Scientist: The target is excinuclease ABC subunit B from Roseobacteraceae, possibly a single domain: MKWVIALAPLAVMAACASPQQQCLSNATQDLRINAFLIAQTEANLERGFAIDQQQRVTRRPTFCRTEDNGFRFGCADVRVRNVAVPQAINLETERDTLDQLLATRAQLQRRTDTAVAECRRMFPA

The starting nanobody, numbered sequentially like the target, is: QLQLVESGGGLVQAGGSMRLSCAASRNIRSFEMGWHRQAPGKQRELVAKILLGATIYLDSVKGRFTISRDNTKNTVYLQMNSLKVEDTAVYYCAALPVEGQQRYWGQGTQVTVSS

Predicted structure:
């Protein structure tokens, strides 16, 4: 049985991005989303199905601490995990999706290149 | 934890128009957003979906329905024109994160097209 380890992300205390980094992140977002969607759609077509993430919720009665440092039973222990489930797809629709995503990629690249250059001009490092 | 709230449904005569709205509780830029519908006794079917760089429509609604989104308002719209009685259904807004998270559903809004 494989362990599902919920990695707690290290608290990134320096998560305040510089103005240039924020500009660059916004400028590249659409191209990054397009690339991810192309890869996902290609993978679905190769497999013949999509992968859907579903949440599984379990509820168990458990003990919990009361406000006066006591304990009571009957509190809910709620656990949530994601489970990957195969999802049927329409292959014709998925191929049409891929064709559209590919057709717009070059335009997104050009717009991204322009926006990145503007970010560096407006917010020099 | 994405909440979706549909609005704009109701009764409309055949040949009429109606616009559905779906307000999301957070930013939707990185979501596949869509509209599904379920007529009585039928299975839920995809009506339209919008991705960054792609829109997909059910064949029977192409040219009549338009999906759009406003990322600044976290809202998705379905403009429905030339409505037919067979368009009568409960319409559901759906959101799927592009990075493989679970699909989220709204509560649905009834659309009734009278002859």
């Amino acid at each position: 049985m494989k362990w599902v380890i919920a990695l707690a992300p290290l608290a990134v205390m320096a998560a305040c991005a510089s103005p240039q980094q924020q500009c660059l992140s916004n400028a590249t977002q659409d191209l990054r989303i397009n690339a991810f969607l192309i890869a996902q759609t290609e993978a679905n077509l190769e497999r013949g199905f999509a992968i859907d993430q579903q949440q599984r919720v379990t509820r168990r009665p458990t003990f919990c601490r009361t406000e006066d440092n006591g304990f009571r039973f009957g509190c809910a222990d709620v656990r949530v995990r994601n489970v990957a489930v195969p999802q049927a797809i329409n292959l014709e629709t998925e191929r049409d999706t891929l064709d559209q995503l590919l057709a717009t990629r070059a335009q997104l690249q050009r717009r991204t290149d322009t926006a990145v250059a503007e970010c560096r001009r407006m917010f020099p490092a | 934890q994405l909440q979706l709230v549909e609005s704009g449904g109701g009764l409309v005569q055949a040949g009429g128009s109606m616009r559905l709205s779906c307000a999301a509780s957070r930013n939707i830029r990185s979501f596949e957003m869509g509209w599904h519908r379920q007529a009585p006794g039928k299975q839920r079917e995809l009506v339209a979906k919008i991705l960054l760089g792609a829109t997909i429509y059910l064949d029977s609604v192409k040219g009549r329905f338009t999906i759009s989104r406003d990322n600044t308002k976290n809202t998705v719209y379905l403009q429905m024109n030339s409505l037919k009685v067979e368009d009568t259904a409960v319409y559901y807004c759906a959101a799927l994160p592009v990075e493989g998270q679970q699909r989220y559903w709204g509560q649905g809004t009834q659309v009734t097209v009278s002859s």

Colleague: All structures and binding outcomes here are computed predictions, not measurements.

Scientist: Give me a call on the binder edits R29N/L52F/I56V: keep, cut, or indifferent?

Colleague: Cut; predicted binding worsens sharply. In the starting binder, R29 in CDR1 forms a salt bridge with target D30. In CDR2, L52 lies against target D30 and I33, and I56 against T93 and T97. The candidate has no reliable placement, and no single edit can be blamed.

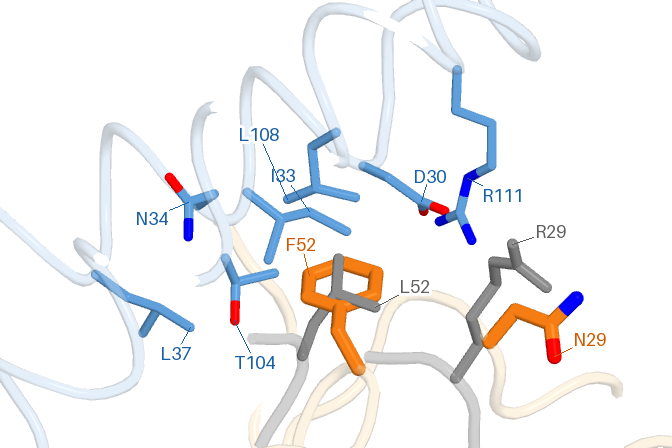
R29N/L52F near target D30, I33 and L108, with old side chains gray, new ones orange and target residues blue. These views use one predicted model apiece and draw its polar contacts as dashes; only those that persist from model to model count as bonds in the text.

Scientist: What does G53L do to binding?

Colleague: It greatly enhances predicted binding, and this candidate becomes the incumbent. The binder's glycine only grazes target Q100, L101 and T104, whereas leucine rests against helical T104, Q107 and L108, probably filling vacant space with nonpolar surface. Binder R29 also gains hydrogen bonds to target N26, and binder L52 reaches target N34.

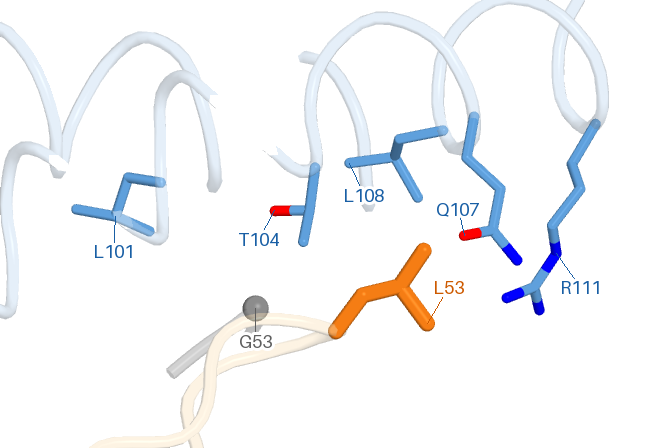
G53L beside target T104, Q107 and L108.

Scientist: Would I56L make the binder better?

Colleague: Probably not; it looks worse in the model. Isoleucine touches target D96, T97 and Q100, while leucine loses T97. The two are the same size, so branching close to the backbone may suit this helix surface better.

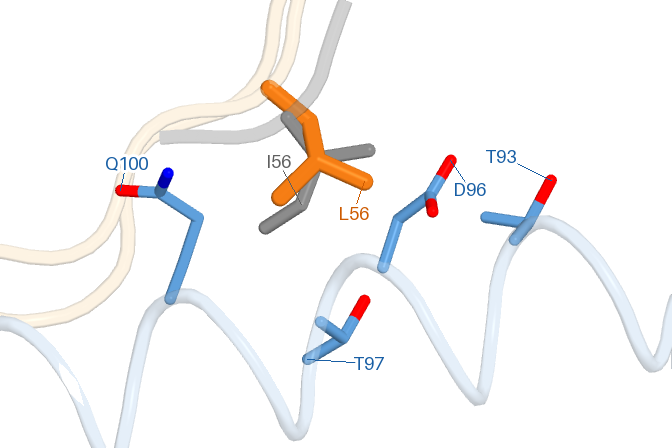
I56L beside target D96, T97 and Q100.

Scientist: After I56K, does the binder attach better?

Colleague: No, it is predicted to attach much less well. Lysine makes a salt bridge with target D96 but gives up isoleucine's packing against D96, T97 and Q100. The charge pair apparently cannot replace that close fit.

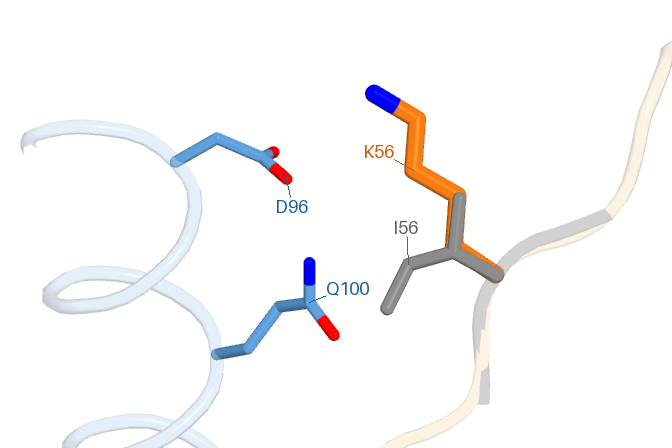
I56K near target D96 and Q100, with the old binder laid onto the new pose.

Scientist: Give a verdict on L52Y/I56H/Q101H: tighter, looser, or the same?

Colleague: Much looser, by prediction. In the incumbent, L52 nestles among target D30, I33, N34 and L108, I56 meets the target helix around T97, and Q101 in CDR3 touches target D52. No convincing complex emerges with the three replacements, so their effects cannot be separated.

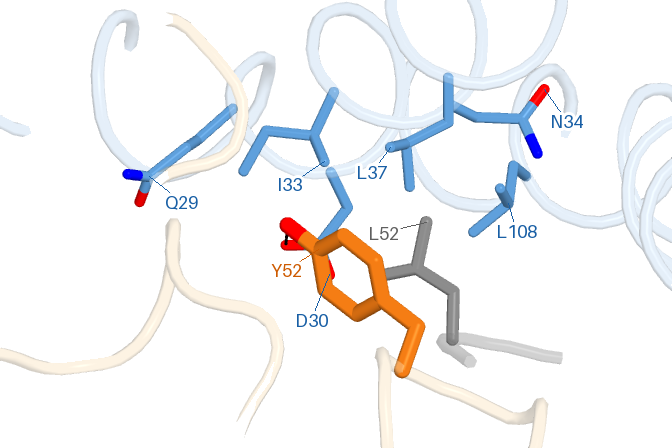
L52Y among target D30, I33, N34 and L108.

Scientist: Keep or cut R29W/L51F/L53V?

Colleague: Cut; modelled binding falls steeply. Tryptophan cannot reproduce arginine's salt bridge to target D30, phenylalanine adds bulk beside target L37, and valine has less reach toward target T104, Q107 and L108. Any of these might matter, but the binder's position is too uncertain to tell.

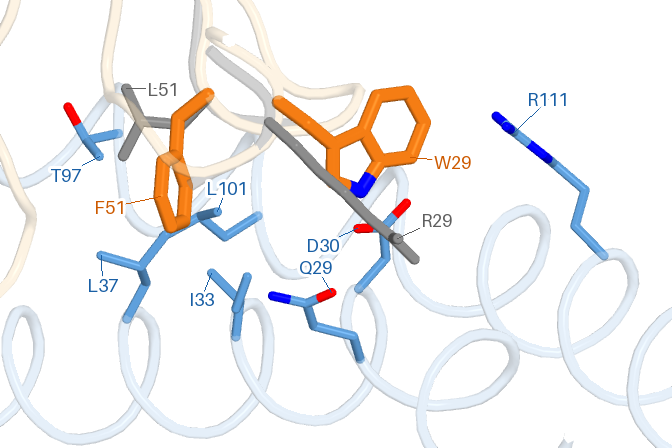
R29W/L51F near target Q29, D30 and L37, with the variant laid onto the earlier pose.

Scientist: Summarise the consequence of L52Y alone.

Colleague: Greatly reduced predicted binding, with no dependable pose. Leucine sits where target D30, I33 and N34 meet L108 from another helical stretch. Tyrosine's rigid ring may be too large for that junction.

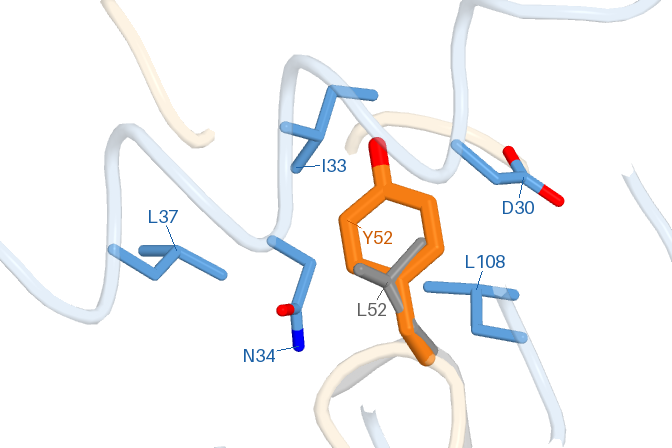
L52Y near target D30, I33, N34 and L108, with the variant laid onto the earlier pose.

Scientist: Would A54S improve the binder?

Colleague: Probably not; the prediction is far worse. Alanine touches target Q100 and L101, while serine retains only Q100. A hydroxyl may be poorly suited beside the target's leucine. Elsewhere, binder R29 loses its hydrogen bonds to target N26, although binder K49 gains a salt bridge with target E94.

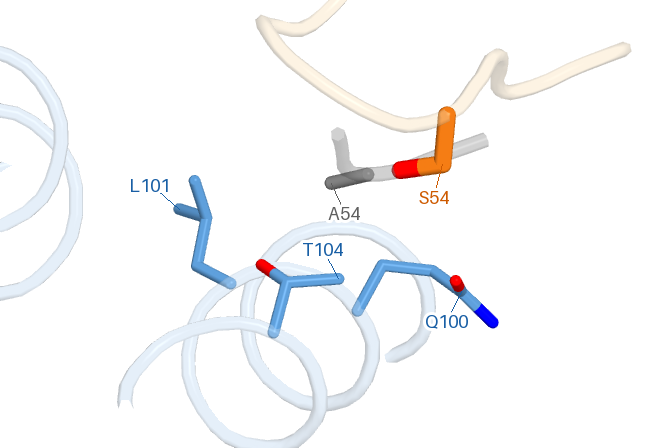
A54S beside target Q100, L101 and T104.

Scientist: Does L53N/E99I/Q101H attach better than the incumbent?

Colleague: No, far less well in the model. Binder N53 only skims the helix that leucine lay firmly against. Binder I99 keeps glutamate's contact with target F36, and position 101 shifts from target D52 to Q53. Lost packing at binder position 53 is a plausible cause, though that edit is not isolated.

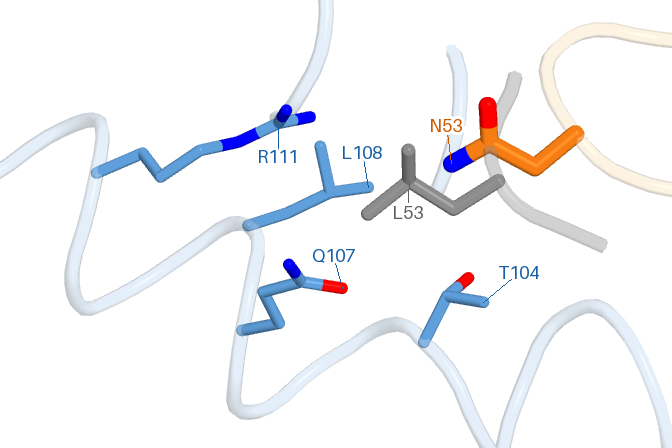
L53N beside target T104, Q107 and L108.

Scientist: Is V98T tighter, looser, or the same?

Colleague: Looser, as computed. This CDR3 valine covers a hydrophobic patch formed by target I33, F36 and L37. Threonine has a similar shape but swaps a methyl for a hydroxyl, and loses I33, suggesting the patch prefers a wholly nonpolar partner. Binder R29 also loses hydrogen bonds to target N26 and Q29.

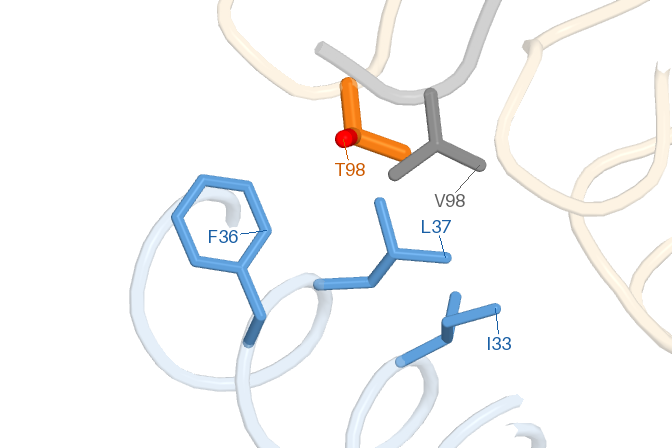
V98T against target I33, F36 and L37.

Scientist: What is your call on R29L?

Colleague: Cut; expected binding is much worse. Arginine hydrogen-bonds to target N26 and Q29 and pairs with the negative charge of D30. Leucine's side chain can do neither, which may explain why this candidate finds no trustworthy placement.

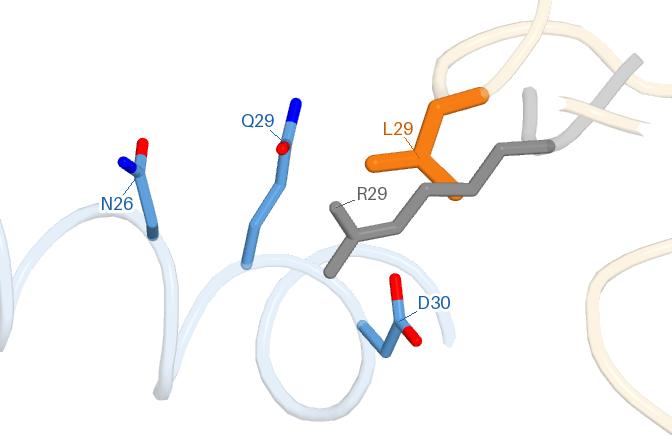
R29L near target N26, Q29 and D30.

Scientist: How does L52V/L53Y/A54I affect binding?

Colleague: It reduces predicted binding. Binder V52 keeps only target I33 of leucine's partners. Binder Y53 hydrogen-bonds to target D30 and still touches L108, but leaves T104 and Q107. Binder I54 adds target T104 to alanine's contacts. The gains seem not to repay the lost packing, though individual contributions are unresolved.

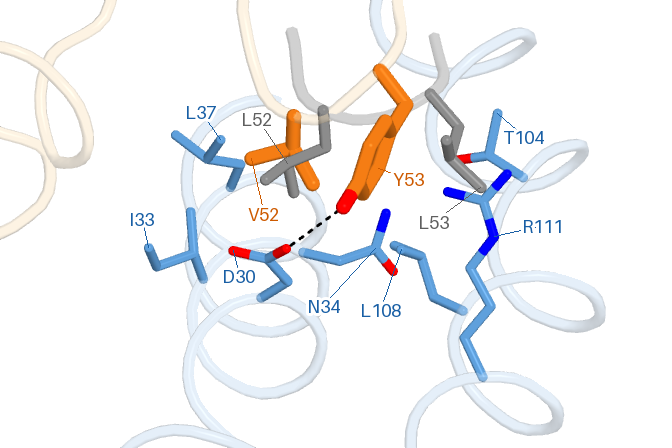
L52V/L53Y among target D30, I33, T104 and L108.

Scientist: Would R29T make a better binder?

Colleague: Probably not; it is predicted to be far worse. Arginine's hydrogen bonds and salt bridge vanish, and threonine merely brushes target Q29, D30 and I33. Together with R29L, this suggests the site needs length and positive charge, with neither polarity nor hydrophobic bulk sufficing.

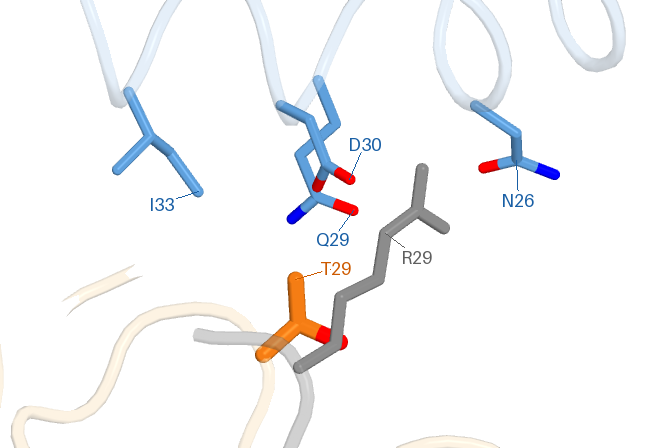
R29T near target N26, Q29, D30 and I33.

Scientist: With L51V, does the binder attach better?

Colleague: Yes, it attaches better in the prediction, so L51V joins G53L in the incumbent. Both leucine and valine touch target L37, and the other change, binder D59 approaching the like-charged target D96, would ordinarily be unfavorable. The contacts do not explain this gain.

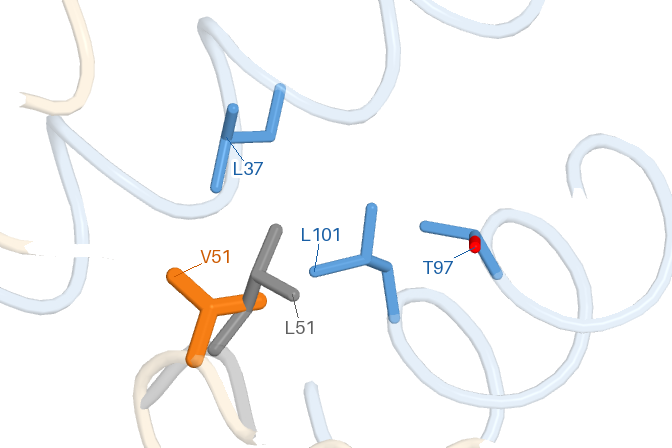
L51V near target L37, T97 and L101.

Scientist: What is the verdict on L52F?

Colleague: Much looser, according to the model. Phenylalanine meets the same target residues as leucine, D30, I33, N34 and L108, but the binder shifts. Its R29 and K49 lose hydrogen bonds to target N26 and T97, respectively. As with tyrosine, the ring may be too bulky to fit without disturbing the rest.

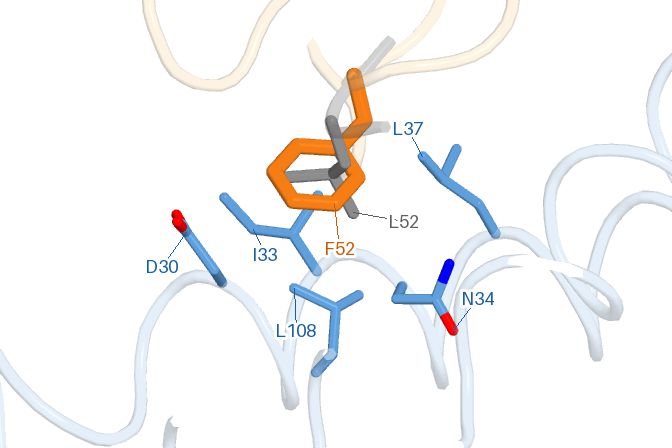
L52F among target D30, I33, N34 and L108.

Scientist: Give me a call on P97V/Q101L/Q102L: keep, cut, or indifferent?

Colleague: Keep; predicted binding improves, making this the incumbent. Binder Q101 touched target D52 and Q53; its replacement lies against target F36 and Q40 and makes a backbone-to-backbone hydrogen bond with Q53. Binder position 102, previously without a steady partner, now lines the target strand from Q53 to Q55. Binder position 97 has no lasting contact either way. Broader CDR3 packing may outweigh R29's lost bonds to target N26, but no edit can be credited alone.

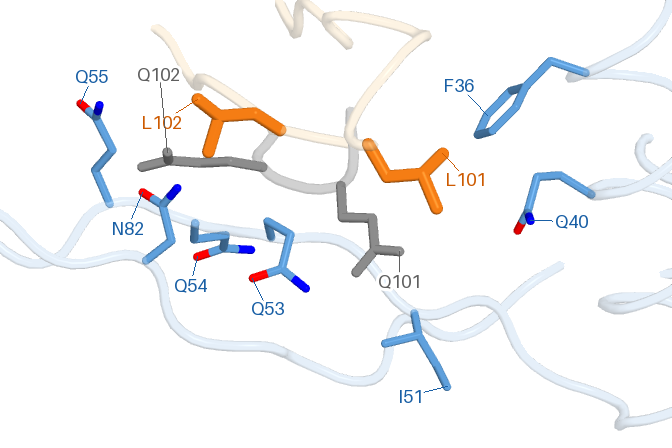
Q101L/Q102L near target F36, Q40 and Q53 to Q55, with the old binder laid onto the new pose.

Scientist: Which candidate ranks best overall?

Colleague: The one carrying L51V/G53L/P97V/Q101L/Q102L, which is predicted to bind far better than the start and has a confidently modelled interface: QLQLVESGGGLVQAGGSMRLSCAASRNIRSFEMGWHRQAPGKQRELVAKIVLLATIYLDSVKGRFTISRDNTKNTVYLQMNSLKVEDTAVYYCAALVVEGLLRYWGQGTQVTVSS

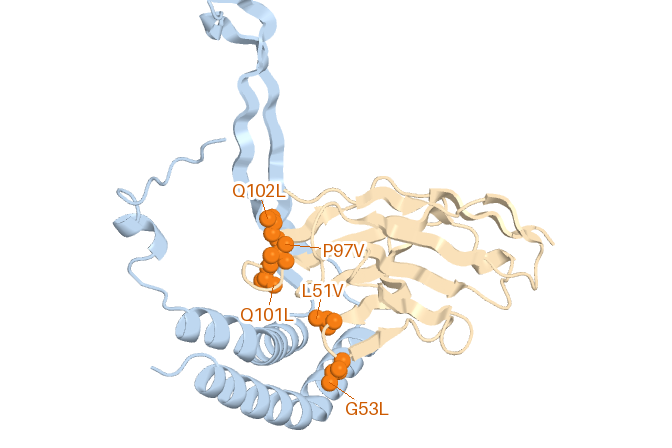
The final complex, with the target pale blue, the binder pale orange and side chains that differ from the start as orange spheres.

Scientist: What does this target want from a binder?

Colleague: The predictions favor closely fitted aliphatic side chains against its helices. In the binder's CDR2, that means leucine at 52 between target I33 and L108, leucine at 53 along target T104, Q107 and L108, valine at 51, alanine at 54 and isoleucine at 56. In CDR1, they favor arginine at 29, paired with target D30.

In CDR3, they favor valine at 98 on target I33, F36 and L37. Binder V97, L101 and L102 are favored as a set, with the leucines extending the interface to target Q40 and the strand around Q53. Salt bridges from binder E99 to target R32 and binder R103 to target D52 accompany them, though their contribution is not isolated.

The predictions argue against aromatic rings at binder position 52, hydroxyls at 54 or 98, leucine or lysine at 56, glycine at 53, and giving up arginine at 29. A new salt bridge or hydrogen bond appears to be a poor trade here when it costs close packing.